The target was a SLOG family protein from Kocuria. Its binding site was a largely hydrophobic patch formed by two helices, a short stretch of strand and the adjoining loops, with exposed backbone groups and charged side chains around it.

Target sequence: MSQASHVLMVTGSRDWDSQAAVTDAISALFDEWLAGPVPVTIPVLISGACPTGADQLAEQVWSQPRFPIHRMLADWEAHGRRAGFVRNQEMVDQAVIARDAGAVVNVIAFADLCKKPDCPQAAQQDLREADHWTPGHFSHGTMHARRAALETGLDVRTIVHPALPPF

Starting design, a 69-residue minibinder: SKEKVKITTEELKEILRNGIKDKESVFKLYDFLVENVEMTERQTNIAFGVRFFYQSGDMKKVKKILYED

Predicted structure:
Amino acid sequence: MSQASHVLMVTGSRDWDSQAAVTDAISALFDEWLAGPVPVTIPVLISGACPTGADQLAEQVWSQPRFPIHRMLADWEAHGRRAGFVRNQEMVDQAVIARDAGAVVNVIAFADLCKKPDCPQAAQQDLREADHWTPGHFSHGTMHARRAALETGLDVRTIVHPALPPF
Amino acid sequence: SKEKVKITTEELKEILRNGIKDKESVFKLYDFLVENVEMTERQTNIAFGVRFFYQSGDMKKVKKILYED
């Protein structure tokens, strides 16, 4: 991480299925990086290494040009069912370390609706961006990681899963 | 240790235009450039941008980088 020129931290639902949204978000970020003042030499992806969803799709995009991926696996033996949240905080901590070492750091959260049956938060958590609300309640792990990143002052962008397509 | 040469940005673009044949050639050209050329910040971003967009299949972006000012 201390060698990274640029870092992308990705968080998102394990059910995320829009490869186009992931590719478009990463391509747009790369356009910004290439136009920025720091030359792109060592771009690193911080991933939670989920085998499905946003992590997997982001890792596909990142691996095609053979860019380095820093995978952060959850430690279920040490933390039990909280391991995902602990890993997400460790991801944020690594992104902050990279920023403090001089890297350009961005976070993209791929927010998808919570699909837990009988979730007690089903009527909560409208996402507000700029001058409009995005309706719905989003997956808890993603929104936790997103809030943790925002609290550190990292540049966080939220991509809401595309609404049901028009018929 | 090993001295690297300096080239112009147009020379860099010409090397890339003429040398790219497939996905593997892009990787080999990038490694060659990093090892042998003292690239400026702009040149570094051109080479990196071509590597990213070529491997992702965005040929419009590759053409923009290599053939447009």

The binder met this site mainly through helix 3, with further contacts from helices 2 and 4. Each variant made one substitution in the binder, starting from the best design so far, and was compared with that design. All structures and changes in binding were computed, and none was checked by measurement.

## Variant 1: Arg51Glu

Glutamate replaced Arg51 on helix 3, which hydrogen-bonded to the backbone of target Pro65 and Arg66 and rested against Pro65 and Phe67. The substitution was expected to reduce affinity sharply and was dropped. No reliable bound arrangement emerged. Glutamate cannot donate hydrogen bonds to backbone carbonyls as arginine does, which probably left this target loop unanchored.

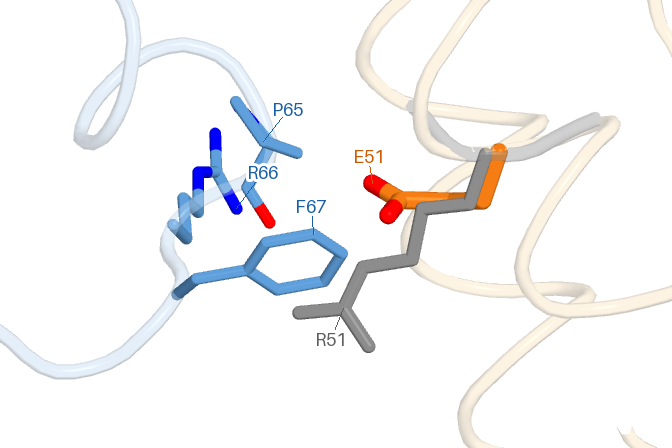
Arg51Glu is shown with the old side chain in gray, the new one in orange, and target Pro65, Arg66 and Phe67 in blue. In every panel, a dashed line is a polar contact in that particular model; only those that persist from model to model count as bonds in the text.

## Variant 2: Arg51Phe

The same arginine, with its hydrogen bonds and packing along the target loop, was changed to phenylalanine. A large reduction in affinity was expected, so Arg51 stayed. Again the binder could not be placed with confidence. Neither replacement offered a side-chain hydrogen-bond donor, suggesting that nonpolar bulk could not stand in for the bonds to the backbone.

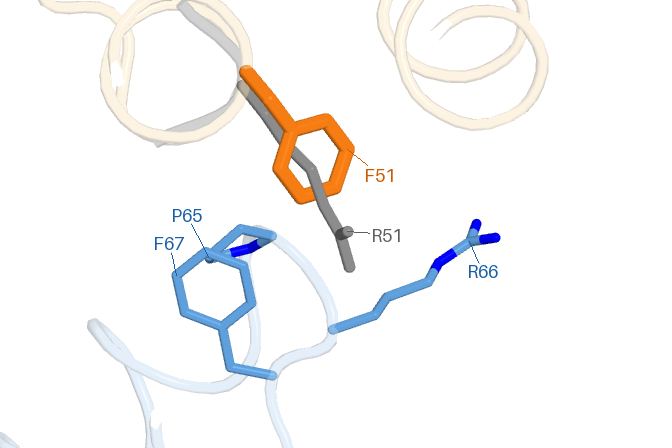
Arg51Phe is shown beside target Pro65, Arg66 and Phe67.

## Variant 3: Lys61Thr

Lys61 on helix 4, which formed a salt bridge with target Asp31, became threonine. This was expected to reduce affinity and was not kept. Threonine had no lasting contact with the target, and binder Thr44 also lost its contact with target Pro39. The likeliest cost was the salt bridge, which a short, neutral side chain could not supply.

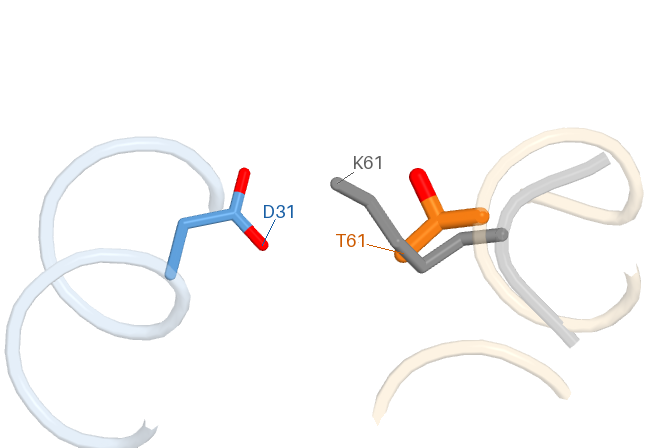
Lys61Thr is shown with target Asp31.

## Variant 4: Glu41Ser

Serine took the place of Glu41, a helix 3 residue lying against target Pro39. The change was expected to enhance affinity greatly and was carried forward. Ser41 lay against the same proline, so the contacts alone did not explain the gain. Possibly a small, neutral residue avoided the cost of stripping water from a carboxylate beside a nonpolar loop.

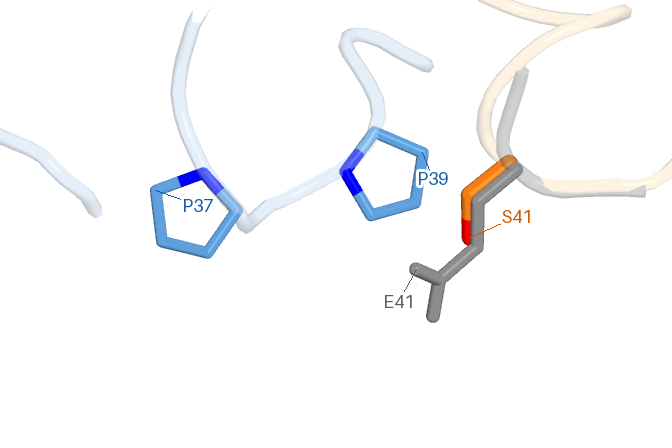
Glu41Ser is shown near target Pro37 and Pro39.

## Variant 5: Ser56Ile

Ser56 on helix 3, which only grazed target Gln64, was changed to isoleucine. Enhanced affinity was expected, and Ile56 joined Ser41 in the best design so far. The larger side chain packed against Gln64, probably burying surface that serine had been too small to cover.

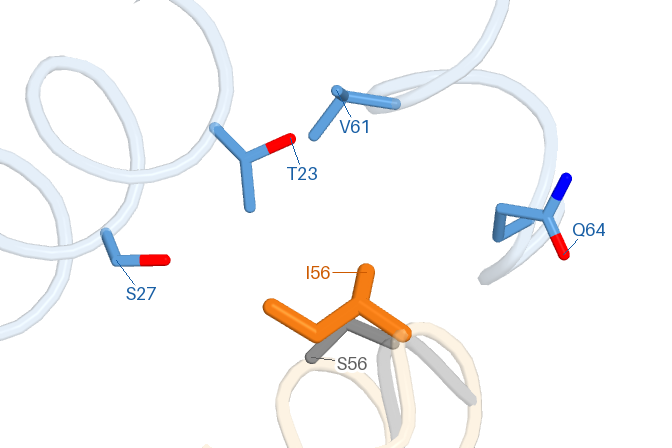
Ser56Ile is shown with target Thr23, Ser27, Val61 and Gln64.

## Variant 6: Gln55Ile

Isoleucine replaced Gln55, which sat on helix 3 against target Gln64 and Pro65. The variant was expected to reduce affinity and was set aside. Ile55 kept both contacts, but those of its neighbors shifted. Binder Phe52 left target Ile26 and Ser27 and gained Pro65, binder Phe53 gained target Leu34, and binder Ile56 lost target Gln64. A side chain branched close to the backbone may have altered how the helix sat.

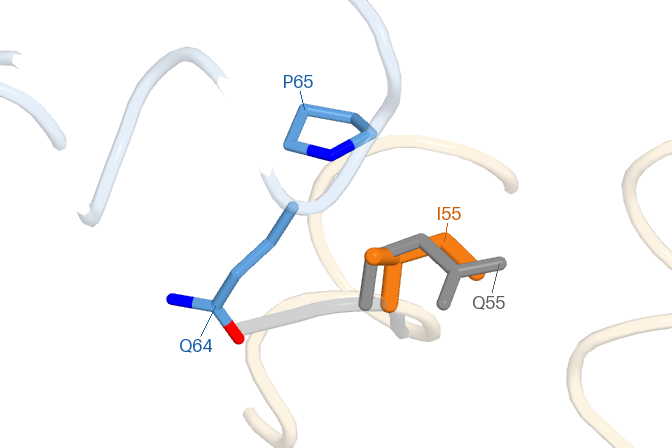
Gln55Ile is shown beside target Gln64 and Pro65.

## Variant 7: Lys23Leu

Lys23 on helix 2, in marginal contact with target Gln64, became leucine. An expected reduction in affinity meant that lysine was retained. Leucine made no consistent contact with the target. So small a change in contacts did not explain the result, although losing the positive charge may have mattered.

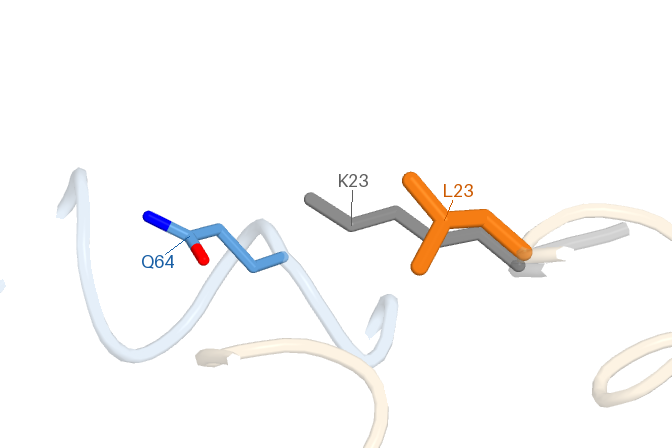
Lys23Leu is shown with target Gln64.

## Variant 8: Phe53Ile

Phe53 on helix 3 leaned on target Ser27 and was replaced by isoleucine. This was expected to reduce affinity greatly, and Phe53 stayed. Ile53 did not stay in touch with the target, and binder Ile56 came away from target Gln64. The effect was large for these modest losses, so the ring may also have supported the binder's own packing around helix 3.

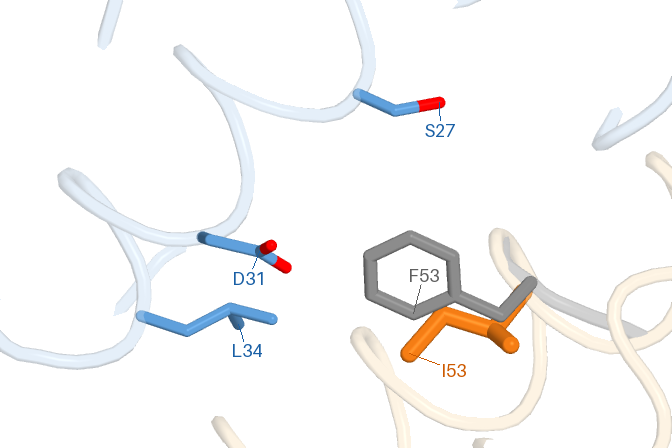
Phe53Ile is shown near target Ser27, Asp31 and Leu34.

## Variant 9: Gln55Phe

Binder Gln55, against target Gln64 and Pro65, was changed to phenylalanine. Affinity was expected to stay about the same, and the substitution was not adopted. The ring touched the same residues, while binder Phe53 lost target Ser27 and binder Ile56 lost target Gln64. Any benefit from the larger surface may have been offset by these losses.

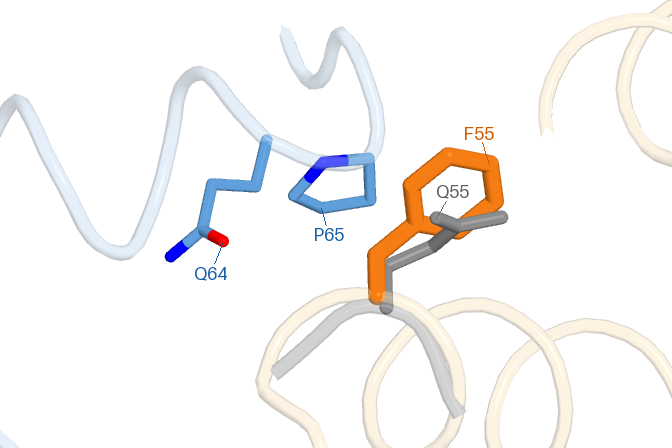
Gln55Phe is shown beside target Gln64 and Pro65.

## Variant 10: Phe48Met

Methionine replaced Phe48 on helix 3, which in the best design so far contacted target Val40, Thr41, Pro43 and Phe67. The substitution was expected to enhance affinity and was carried forward with Ser41 and Ile56. Met48 kept those contacts and also reached target Phe30, while binder Phe52 gained target Pro65. A flexible, unbranched side chain probably followed the shape of this hydrophobic pocket more closely than a rigid ring.

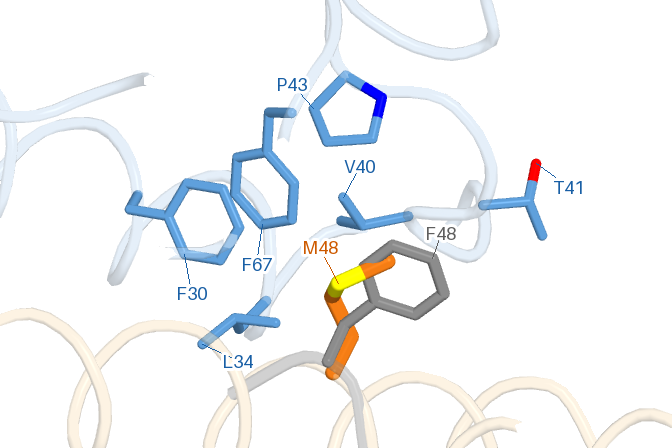
Phe48Met is shown among target Phe30, Leu34, Val40, Thr41, Pro43 and Phe67.

## Variant 11: Gln55Gly

Glycine removed the side chain of binder Gln55 from its place against target Gln64 and Pro65. Little change in affinity was expected, and glutamine was retained. Gly55 only brushed those residues, but binder Lys23 gained a hydrogen bond to target Gln64. Either that bond compensated, or the glutamine's packing had contributed little.

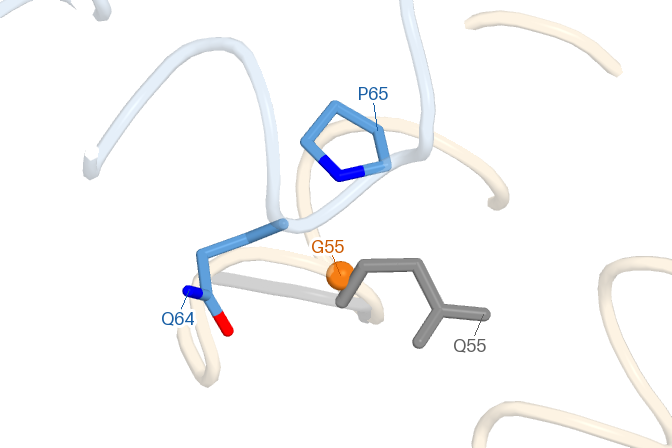
Gln55Gly is shown with target Gln64 and Pro65.

## Variant 12: Gln55His

Histidine was substituted for the same glutamine beside target Gln64 and Pro65. With affinity expected to be essentially unchanged, the best design so far stood. His55 preserved both contacts, although binder Phe52 lost target Pro65 and binder Ile56 lost target Gln64. Tolerance of histidine, phenylalanine and glycine suggested that isoleucine's penalty had come from its shape more than its size or hydrophobicity.

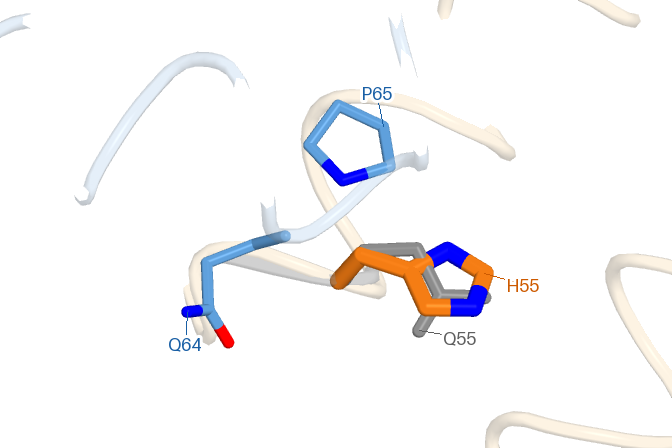
Gln55His is shown near target Gln64 and Pro65.

## Variant 13: Glu24Lys

Lysine reversed the charge of Glu24 on helix 2, the salt-bridge partner of target Arg66. The reversal was expected to leave affinity much as it was and was not kept. Lys24 found no stable partner on the target. The bridge was probably exposed to water, where ion pairs often contribute little.

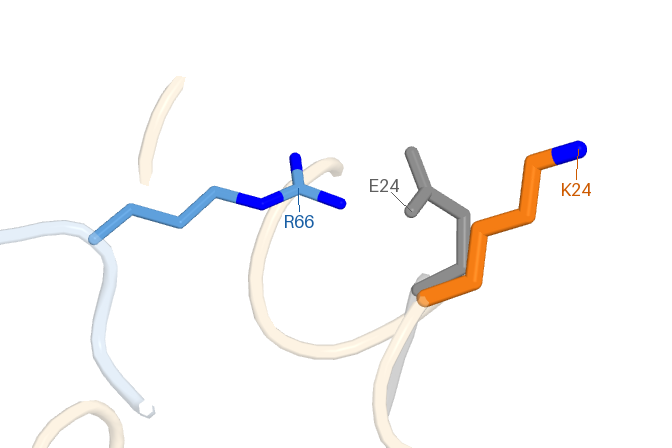
Glu24Lys is shown with target Arg66.

## Variant 14: Asn45Trp

Asn45 on helix 3 hydrogen-bonded to the backbone of target Leu34 and Val40 and also packed against Leu34. Replacing it with tryptophan was expected to reduce affinity, so asparagine stayed. Trp45 still touched Leu34 but made neither hydrogen bond. Binder Ser41 also lost target Pro39, and binder Phe53 lost target Ser27. The bulky ring apparently could not make up for a small amide able to both donate and accept hydrogen bonds.

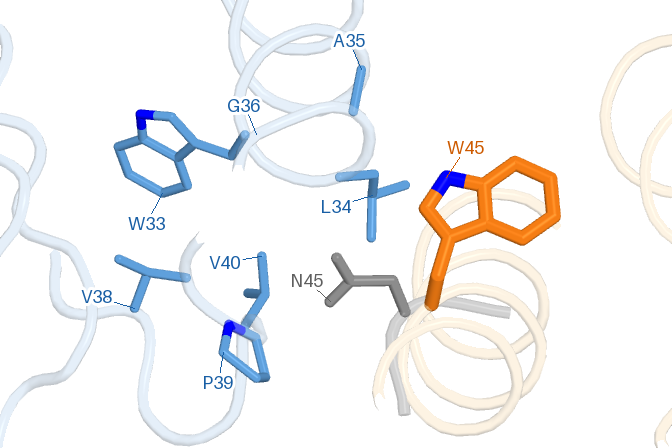
Asn45Trp is shown with target Trp33, Leu34, Ala35, Gly36, Val38, Pro39 and Val40.

## Variant 15: Phe52Met

Methionine replaced Phe52 on helix 3, which nestled among target Ile26, Ser27, Phe30, Val61, Pro65 and Phe67. No appreciable change in affinity was expected, and Phe52 was retained. Met52 reached only Phe30 and Phe67. However, binder Phe53 gained target Phe30 and Leu34, and binder Lys61 packed against target Asp31, so neighboring residues may have made up the difference.

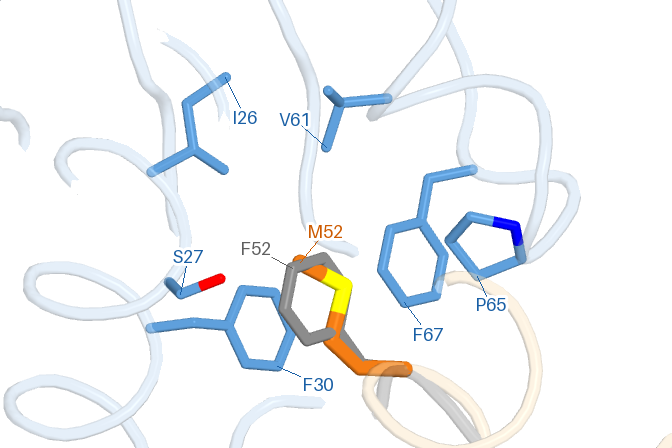
Phe52Met is shown among target Ile26, Ser27, Phe30, Val61, Pro65 and Phe67.

## Variant 16: Lys61Arg

Binder Lys61, paired with target Asp31, became arginine. Affinity was expected to hold about level, and lysine stayed. Arg61 preserved the salt bridge and added packing against Asp31. Taken with the threonine variant, this suggested that the position needed a positive charge with enough reach, which either basic residue could provide.

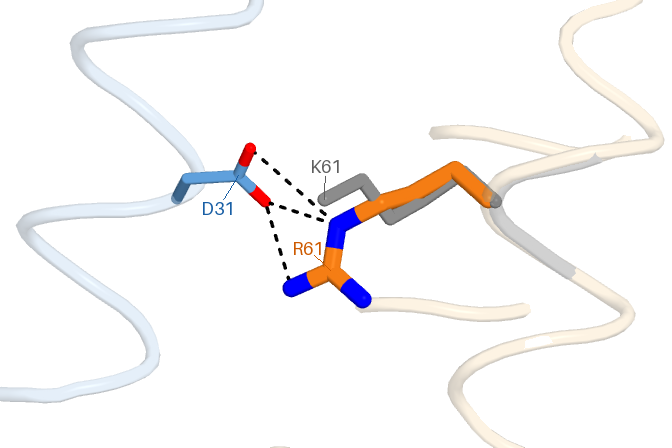
Lys61Arg is shown beside target Asp31.

## Variant 17: Phe52Tyr

Tyrosine added a hydroxyl to binder Phe52, in the hydrophobic patch around target Phe30, Val61 and Phe67. The expected effect on affinity was negligible, and the change was not adopted. Tyr52 hydrogen-bonded to target Ser27 and kept much of the packing but lost target Ile26 and Pro65. Binder Phe53 and Ile56 also parted from target Ser27 and Gln64, respectively. The new bond and the lost packing may have cancelled out.

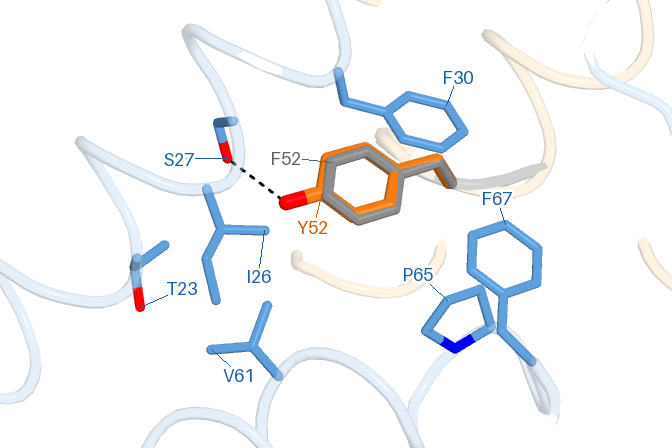
Phe52Tyr is shown with target Thr23, Ile26, Ser27, Phe30, Val61, Pro65 and Phe67.

## Variant 18: Glu24Asp

Aspartate shortened binder Glu24 while keeping the charge that paired with target Arg66. This was expected to make little difference to affinity, and glutamate remained. Asp24 had no persistent contact with the target. As with lysine here, the bridge disappeared without a predicted penalty, again suggesting that it was dispensable.

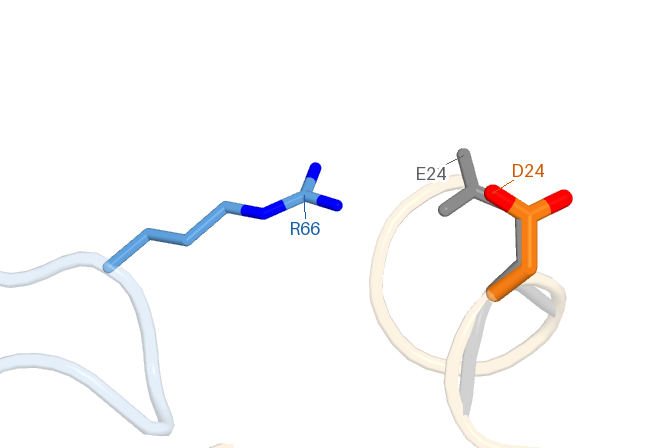
Glu24Asp is shown near target Arg66.

## The final design

The best design overall was variant 10, which combined Glu41Ser, Ser56Ile and Phe48Met. Together these were expected to enhance affinity greatly over the start, and the interface was predicted with confidence.

Final sequence: SKEKVKITTEELKEILRNGIKDKESVFKLYDFLVENVEMTSRQTNIAMGVRFFYQIGDMKKVKKILYED

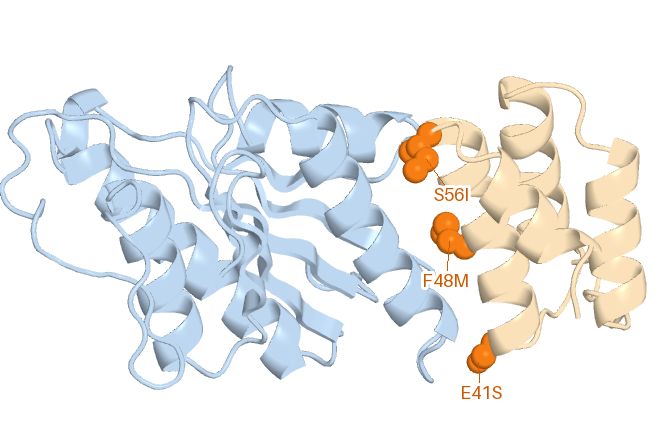
The final complex is shown with the target in pale blue, the binder in pale orange, and the side chains that differ from the start as orange spheres.

## What the target wanted from a binder

The predictions favored a helix that laid nonpolar side chains over target Phe30 and Phe67 and was secured by hydrogen bonds to the target's backbone. Binder Arg51 and Asn45 supplied those bonds. For packing, the preferred binder residues were flexible methionine at 48, phenylalanine at 53 and isoleucine at 56, while 52 accepted phenylalanine, methionine or tyrosine. Small, neutral serine was strongly favored over glutamate at 41, beside target Pro39, and 61 called for lysine or arginine to pair with target Asp31.

The predictions weighed most heavily against replacing binder Arg51 with an acidic or aromatic residue, or Phe53 with isoleucine. They also disfavored tryptophan at 45, threonine at 61, leucine at 23 and isoleucine at 55. Position 55 otherwise tolerated very different residues, and position 24 could give up its salt bridge, so a modelled contact did not by itself mark a position as important.